Designing a minibinder against a Salinicola transporter

The target is a transporter from Salinicola, possibly just one domain of it: MKKTLIASSCLIGLLTLGGCATGSQPENYAERTPGAKVEDSSIQSKIFDALNAADARYGDAHVNVDSYNSNVLLTGQVPSDELKQRATEIARNVRSVRQVHNELMVSANTPVSQRMTDTWITGRIKANLVANEDLDANLIRVITENGTVYLMGLVTQQQASQATAAASGVGGVQRIVKVFEYLN

The starting binder is: EKLSIDLIGYEKDGKIKFKAYSKNKKLLKEFKKFIEEQEKKGDPEEVFVKLFLLMKKGVPVKIKFQ

Folding the sequences together gives this model.
């Protein structure tokens, strides 16, 4: 049946109330809006492209760019301190970036075996977060690089503690770096 | 037909890839489709998440890296 016109009215009403999926229900302040998720994806792409345009050595390196509520985390390996320092400035110059956390190491790129282990560690941590009924796993971004776990999100102190505990219980984790923005 | 999954992780062209094996053909087909989806998205960790959640439900799992 042709109900498209009625659906359009519903969409308009939901936009005026702050979102179709949530309607009048107050949003979880910790949860990113769809617009924030789109902005984070745009920031990640723009920083990645800006790095590659600035110096071909970024393309030869192992650089990860992660953005959560426009707070940017840089991880991986670059061949020089100059490239490490430049990466922060390049990321800061991207529109809408709020903060840059530069965790790049000056070293050779990690081997595939370490990247496989890092991927396993990330998967284990995410599974622990999903299993925790007291914590919405969608609030936490998990990055593992060379045995170091980075935890991102907009969270309470209790949620940060729960996420840290989920990471601490996983074999192979050498260090946990908390990159949270805190709700109070 | 018993539920079980064996997984091999390996590298190809700088990307993490997976091969799955199972005597249960339905489970294998569904899991292979899931693997393909995550490899396209660039989210190989999600393969491990799904596998670990299956382990928690009592599905026997073996994992090797090459």
């Amino acid at each position: 049946m042709k109900k498209t016109l009625i659906a359009s009215s519903c969409l308009i009403g939901l936009l005026t109330l702050g979102g179709c999926a949530t309607g009048s229900q107050p949003e979880n302040y910790a949860e990113r809006t769809p617009g924030a998720k789109v902005e984070d994806s745009s920031i990640q792409s723009k920083i990645f492209d800006a790095l590659n345009a600035a110096d071909a050595r970024y393309g030869d390196a192992h650089v990860n760019v992660d953005s959560y509520n426009s707070n940017v985390l840089l991880t991986g390996q670059v061949p020089s301190d100059e490239l490490k320092q430049r990466a922060t400035e390049i990321a800061r110059n991207v529109r809408s970036v709020r903060q840059v956390h530069n965790e790049l190491m000056v070293s050779a790129n990690t081997p595939v075996s370490q990247r496989m282990t890092d991927t396993w560690i990330t998967g284990r941590i995410k599974a622990n977060l999903v299993a925790n009924e007291d914590l919405d796993a969608n609030l936490i971004r998990v990055i593992t690089e060379n045995g170091t776990v980075y935890l991102m999100g907009l969270v309470t102190q209790q949620q940060a503690s729960q996420a840290t505990a989920a990471a601490s219980g996983v074999g192979g984790v050498q260090r946990i770096v908390k990159v949270f923005e805190y709700l109070n | 037909e018993k539920l079980s999954i064996d997984l091999i992780g390996y590298e190809k062209d700088g990307k993490i890839k997976f091969k799955a094996y199972s005597k249960n053909k339905k489970l294998l087909k569904e899991f292979k489709k899931f693997i393909e989806e995550q490899e396209k998205k660039g989210d190989p960790e999600e393969v491990f998440v799904k596998l670990f959640l299956l382990m928690k439900k009592g599905v026997p799992v073996k994992i090797k890296f090459q």

None of these binders has been made or tested, so every structure and outcome is a prediction.

Mutant 1. How do I16M, E46Y, V49F and F52M together affect the starting binder, our first incumbent? Result: Predicted binding is greatly reduced, and the incumbent stays. Originally, binder Ile16 rests on the target's Met116 and Thr119, Glu46 forms a salt bridge with its Lys126, and Val49 and Phe52 cover its helix around Gly123 and Ala127. Tyrosine removes the charge pairing, and phenylalanine may be too bulky at 49. However, the mutant has no reliable pose, and no single substitution can be blamed.

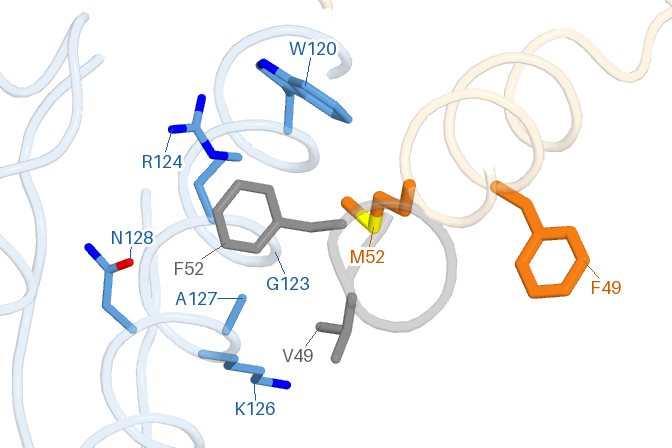
F52M and V49F near target Gly123, Arg124, Lys126 and Ala127, with old side chains gray, new ones orange and target residues blue. Only one of the repeated predictions is pictured each time, with dashes for its possible hydrogen bonds; the text goes by what most predictions agree on, which may be fewer bonds.

Mutant 2. What does G9V do in the binder's first strand? Result: Predicted affinity is higher, and this mutant becomes the incumbent. Glycine only grazes the target's Met116, whereas valine packs against it. The gain plausibly comes from added nonpolar contact, and perhaps from valine's preference for strands.

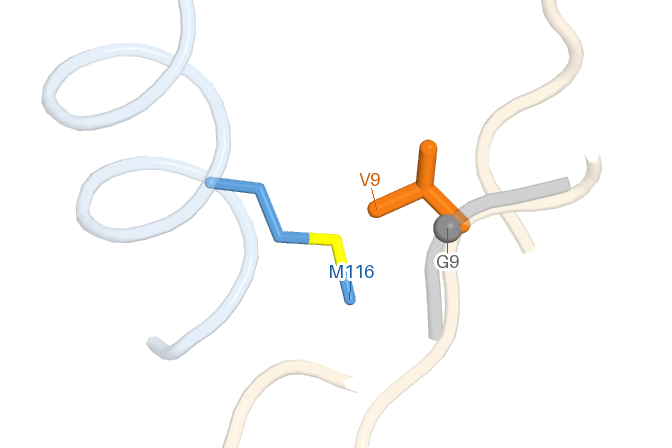
G9V beside target Met116.

Mutant 3. What follows from F65L in the binder's third strand? Result: Predicted binding is reduced, so Phe65 stays. Its ring lies against the target's Met116 and Trp120, while leucine makes no lasting contact with the target. Leucine is also hydrophobic, but it seems to lack the reach or flat face needed here.

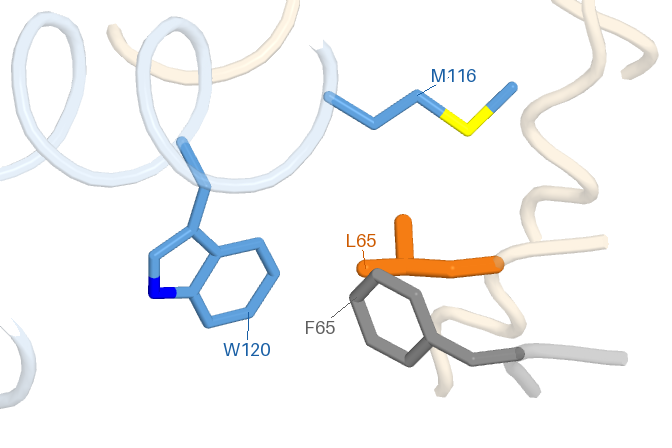
F65L with target Met116 and Trp120.

Mutant 4. How does the binder respond to E11Y in its first strand? Result: Predicted binding is essentially unchanged, and the incumbent holds. Glutamate and tyrosine both lean on the target's Val112. The ring finds no new partner, and the lost charge is apparently unimportant.

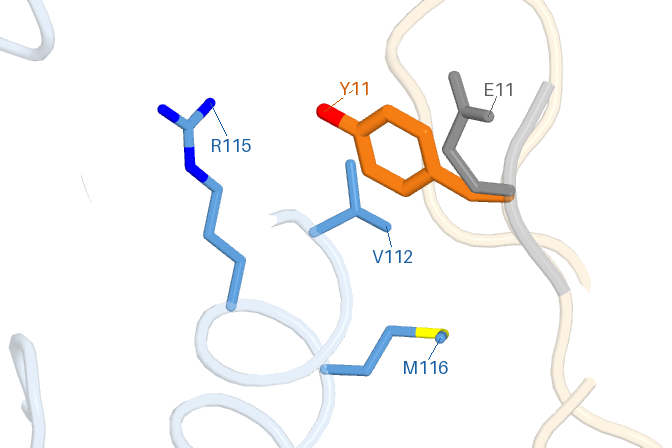
E11Y near target Val112, Arg115 and Met116.

Mutant 5. What happens with F52L in the binder's second helix? Result: Predicted binding is improved, and Leu52 is carried forward. In the incumbent, Phe52 touches the target's Trp120, Gly123, Arg124 and Ala127, and leucine keeps all but Gly123. Binder Leu53 also loses target Ala127, and binder Phe65 loses target Met116. These losses do not explain the gain, though a smaller side chain may sit more comfortably between the helices.

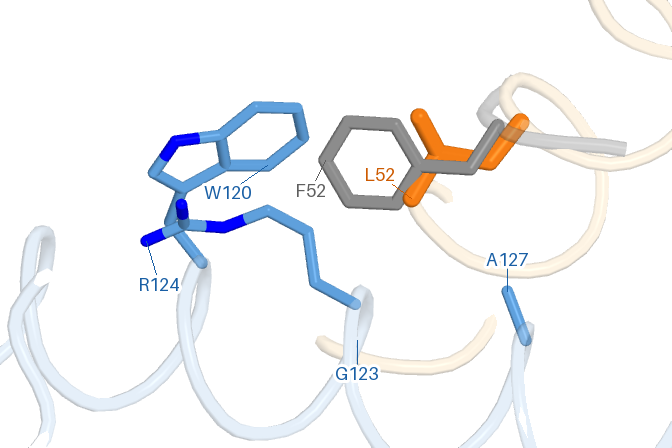
F52L facing target Trp120, Gly123, Arg124 and Ala127.

Mutant 6. What comes of combining V9A, E45F, F48L and I63M? Result: Predicted affinity is far lower, and the incumbent remains. Beforehand, binder Glu45 pairs with target Lys126, binder Phe48 and Ile63 press on target Trp120, and binder Val9 now only brushes target Met116. The mutant cannot be placed with confidence. Losing a salt bridge while reshaping the packing around the tryptophan could be responsible, but these effects cannot be separated.

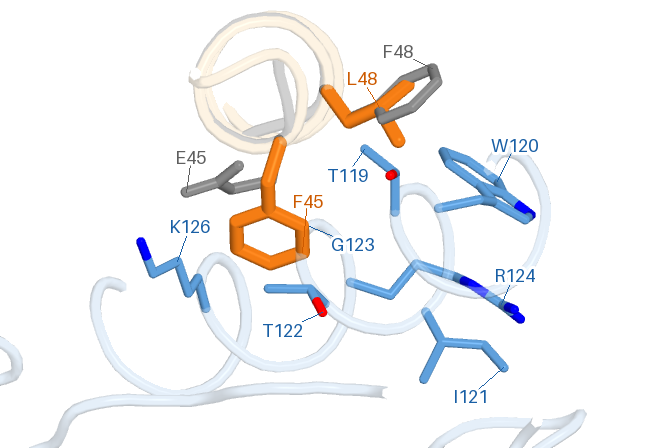
E45F and F48L laid onto the earlier design's pose, near target Thr119, Trp120, Thr122 and Lys126.

Mutant 7. What is the effect of E45L alone, in the binder's second helix? Result: Predicted binding is sharply reduced, so Glu45 stays. Glutamate packs against the target's Thr122 and Lys126 and forms a salt bridge with the lysine. Leucine touches both and adds Thr119, but has no charge to offer. The binder shifts, and its Glu46 also loses the bridge to Lys126. Binder Leu52 takes over target Gly123 from Val49, and binder Ile16 leaves target Thr119. Nonpolar contact appears to be a poor replacement for this charge pairing.

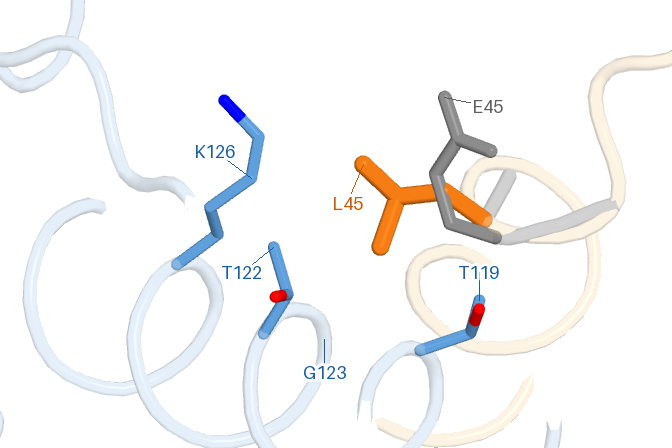
E45L with the old binder laid onto the new pose, near target Thr119, Thr122 and Lys126.

Mutant 8. How does E45P fare at the same position? Result: Predicted affinity is much lower, and the incumbent is kept. Proline gives up glutamate's contacts with the target's Thr122 and Lys126, salt bridge included, and merely skims Trp120. As the binder moves, its Phe65 regains target Met116, but its Ile16 and Pro44 leave Thr119 and its Leu53 leaves Val130. Proline may constrain the backbone, yet the missing negative charge is the simpler explanation, since leucine lacks it too.

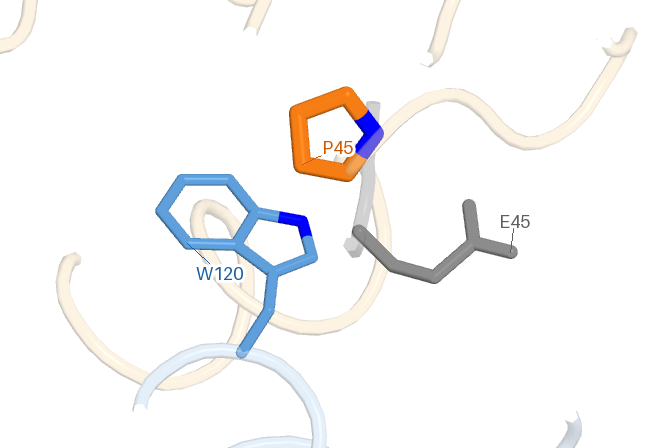
E45P with the old binder laid onto the new pose, near target Trp120.

Mutant 9. What do K2P, P44L, E45D and M55Q do together? Result: Predicted binding is improved, and all four substitutions enter the new incumbent. Binder Asp45 preserves glutamate's packing on target Thr122 and Lys126, along with the salt bridge. Binder Leu44 touches target Thr119 more lightly than proline does, while binder positions 2 and 55 have no stable target contact before or after. The pose changes, moving binder Ile16 from target Thr119 to Arg115. No one substitution can take the credit, but a shorter acid is evidently acceptable at 45 in this combination.

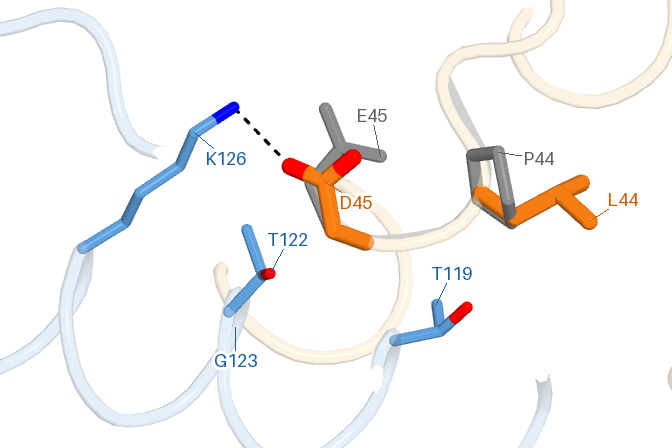
E45D and P44L near target Thr119, Thr122 and Lys126.

Mutant 10. Where do E11S, I16V, L44I and F65Y take the design? Result: Predicted binding is heavily reduced, leaving the incumbent in place. In the incumbent, Glu11 meets the target's Val112, Ile16 its Arg115 and Met116, and Phe65 its Trp120, while Leu44 hardly reaches its Thr119. No dependable pose emerges for the mutant. Shorter side chains at 11 and 16 could loosen the packing, and tyrosine's hydroxyl might be hard to accommodate, but the cause is unresolved.

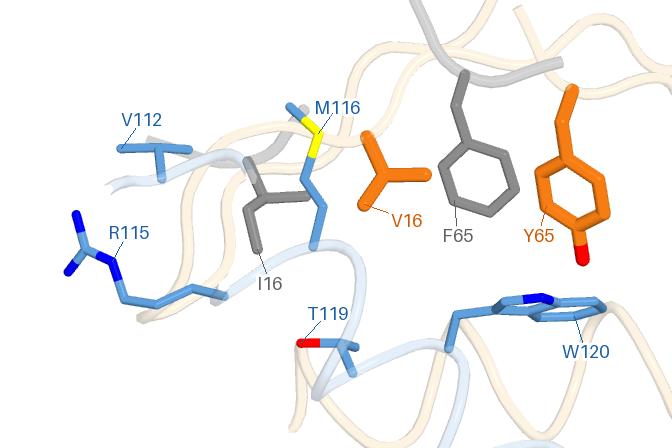
I16V and F65Y laid onto the earlier design's pose, near target Arg115, Met116 and Trp120.

Mutant 11. What does L52T bring to the binder's second helix? Result: Predicted affinity is about the same, so Leu52 stays. Threonine retains the target's Arg124 and Ala127 but no longer reaches Trp120. Elsewhere, binder Val49 gains target Ala127, binder Phe65 gains target Met116, and binder Lys56 forms a hydrogen bond to target Asn128. These contacts may offset the loss, and position 52 seems not to need a large side chain.

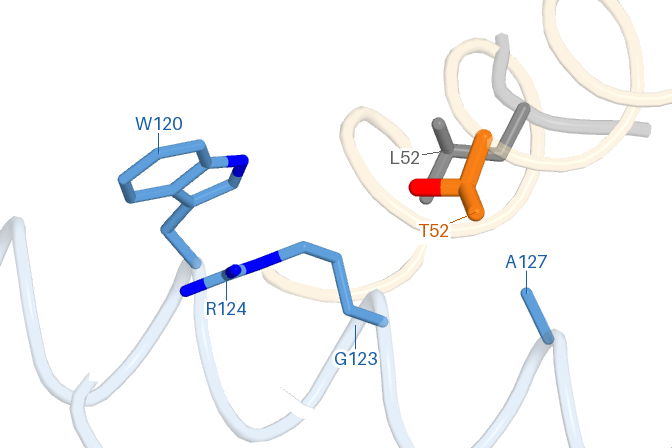
L52T facing target Trp120, Arg124 and Ala127.

Mutant 12. What about Q55K, farther along that helix? Result: Predicted binding is effectively unchanged, and Gln55 is retained. Neither glutamine nor lysine stays in touch with the target. Although the pose shifts, the added charge has no steady partner there, which probably explains the neutral outcome.

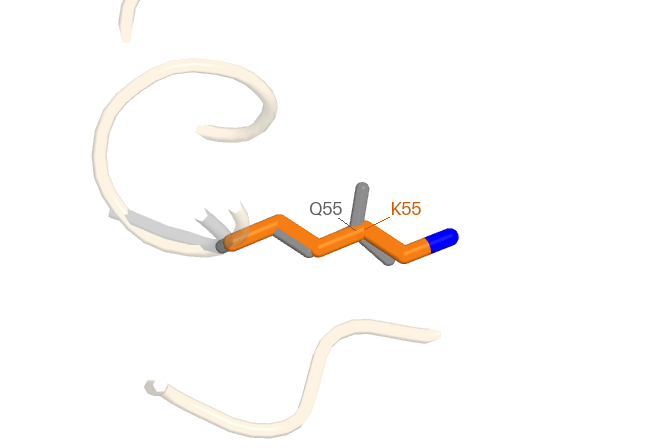
Q55K with the old binder laid onto the new pose, with no target residue close enough to be drawn.

Mutant 13. How do L44V, D45N, F48M and F65Q act in combination? Result: Predicted affinity is far lower, the incumbent stays, and the mutant's pose is too uncertain to interpret. Asparagine resembles binder Asp45 in shape but cannot keep its salt bridge to target Lys126. The binder also loses the Phe48 and Phe65 rings that flank target Trp120, while Leu44 has only a faint contact with target Thr119 to lose. The outcome fits the single substitutions at 45 and 65, without showing which loss dominates.

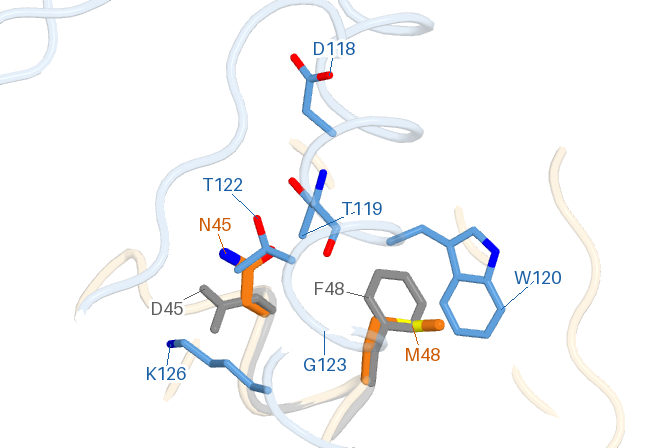
D45N and F48M laid onto the earlier design's pose, near target Thr119, Trp120, Thr122 and Lys126.

Mutant 14. What is the outcome of E11V in the binder's first strand? Result: Predicted binding is virtually unchanged, and Glu11 remains. Valine keeps glutamate's contact with the target's Val112 and adds Met116, without evident benefit. Acidic, aromatic and branched side chains all perform similarly here, suggesting a tolerant edge of the interface.

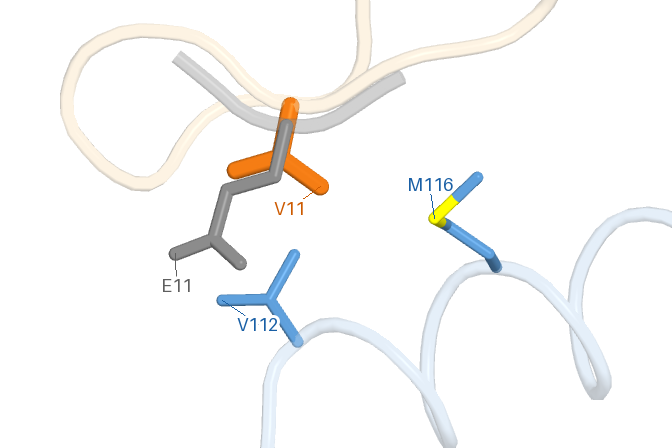
E11V with target Val112 and Met116.

Mutant 15. What does G14S do in a binder loop? Result: Predicted affinity stays about level, and the incumbent is retained. Glycine lightly touches the target's Val112 and Arg115, while serine, in a shifted pose, brushes only Val112. Such glancing contacts probably contribute little.

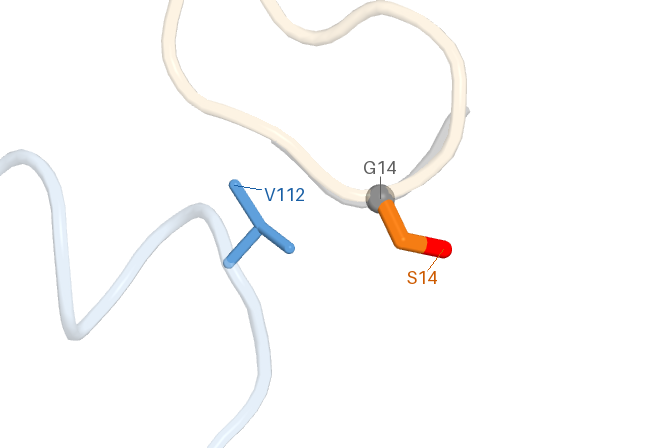
G14S near target Val112.

The best design overall is mutant 9, which carries K2P, G9V, P44L, E45D, F52L and M55Q and has far higher predicted affinity than the start: EPLSIDLIVYEKDGKIKFKAYSKNKKLLKEFKKFIEEQEKKGDLDEVFVKLLLLQKKGVPVKIKFQ

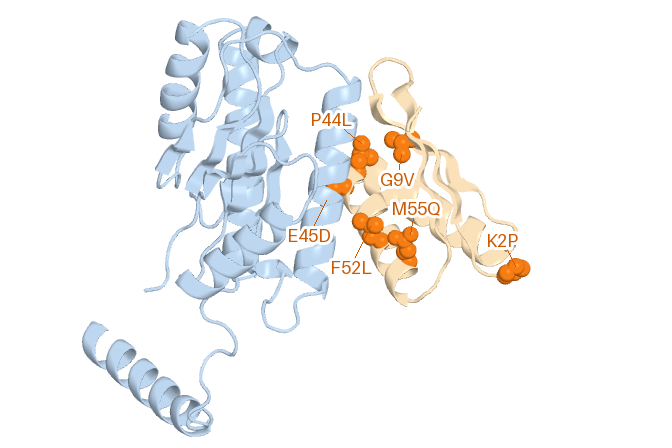
The whole final complex, with the target pale blue, the binder pale orange and side chains that differ from the start as orange spheres.

What does this target want from a binder? The confidently modelled interface covers a helical stretch of the target from Val112 to Val130. The predictions favor an acidic side chain at binder position 45, either glutamate or aspartate, pairing with target Lys126 alongside binder Glu46. They also favor nonpolar cover for target Trp120, supplied by binder Phe48, Leu52, Ile63 and Phe65. Phenylalanine does better than leucine at 65, whereas at 52 leucine does better than phenylalanine and threonine roughly matches leucine. Valine is preferred to glycine at 9, against target Met116.

Binder Ile16, Val49 and Leu53 complete the packing, although they, like Glu46, Phe48 and Ile63, are never tested individually. Binder positions 11, 14 and 55 tolerate the single substitutions tried. The predictions argue against removing the charge at 45, giving up the ring at 65, or changing several contact residues at once in ways that disturb the charge pairing or the packing around Trp120.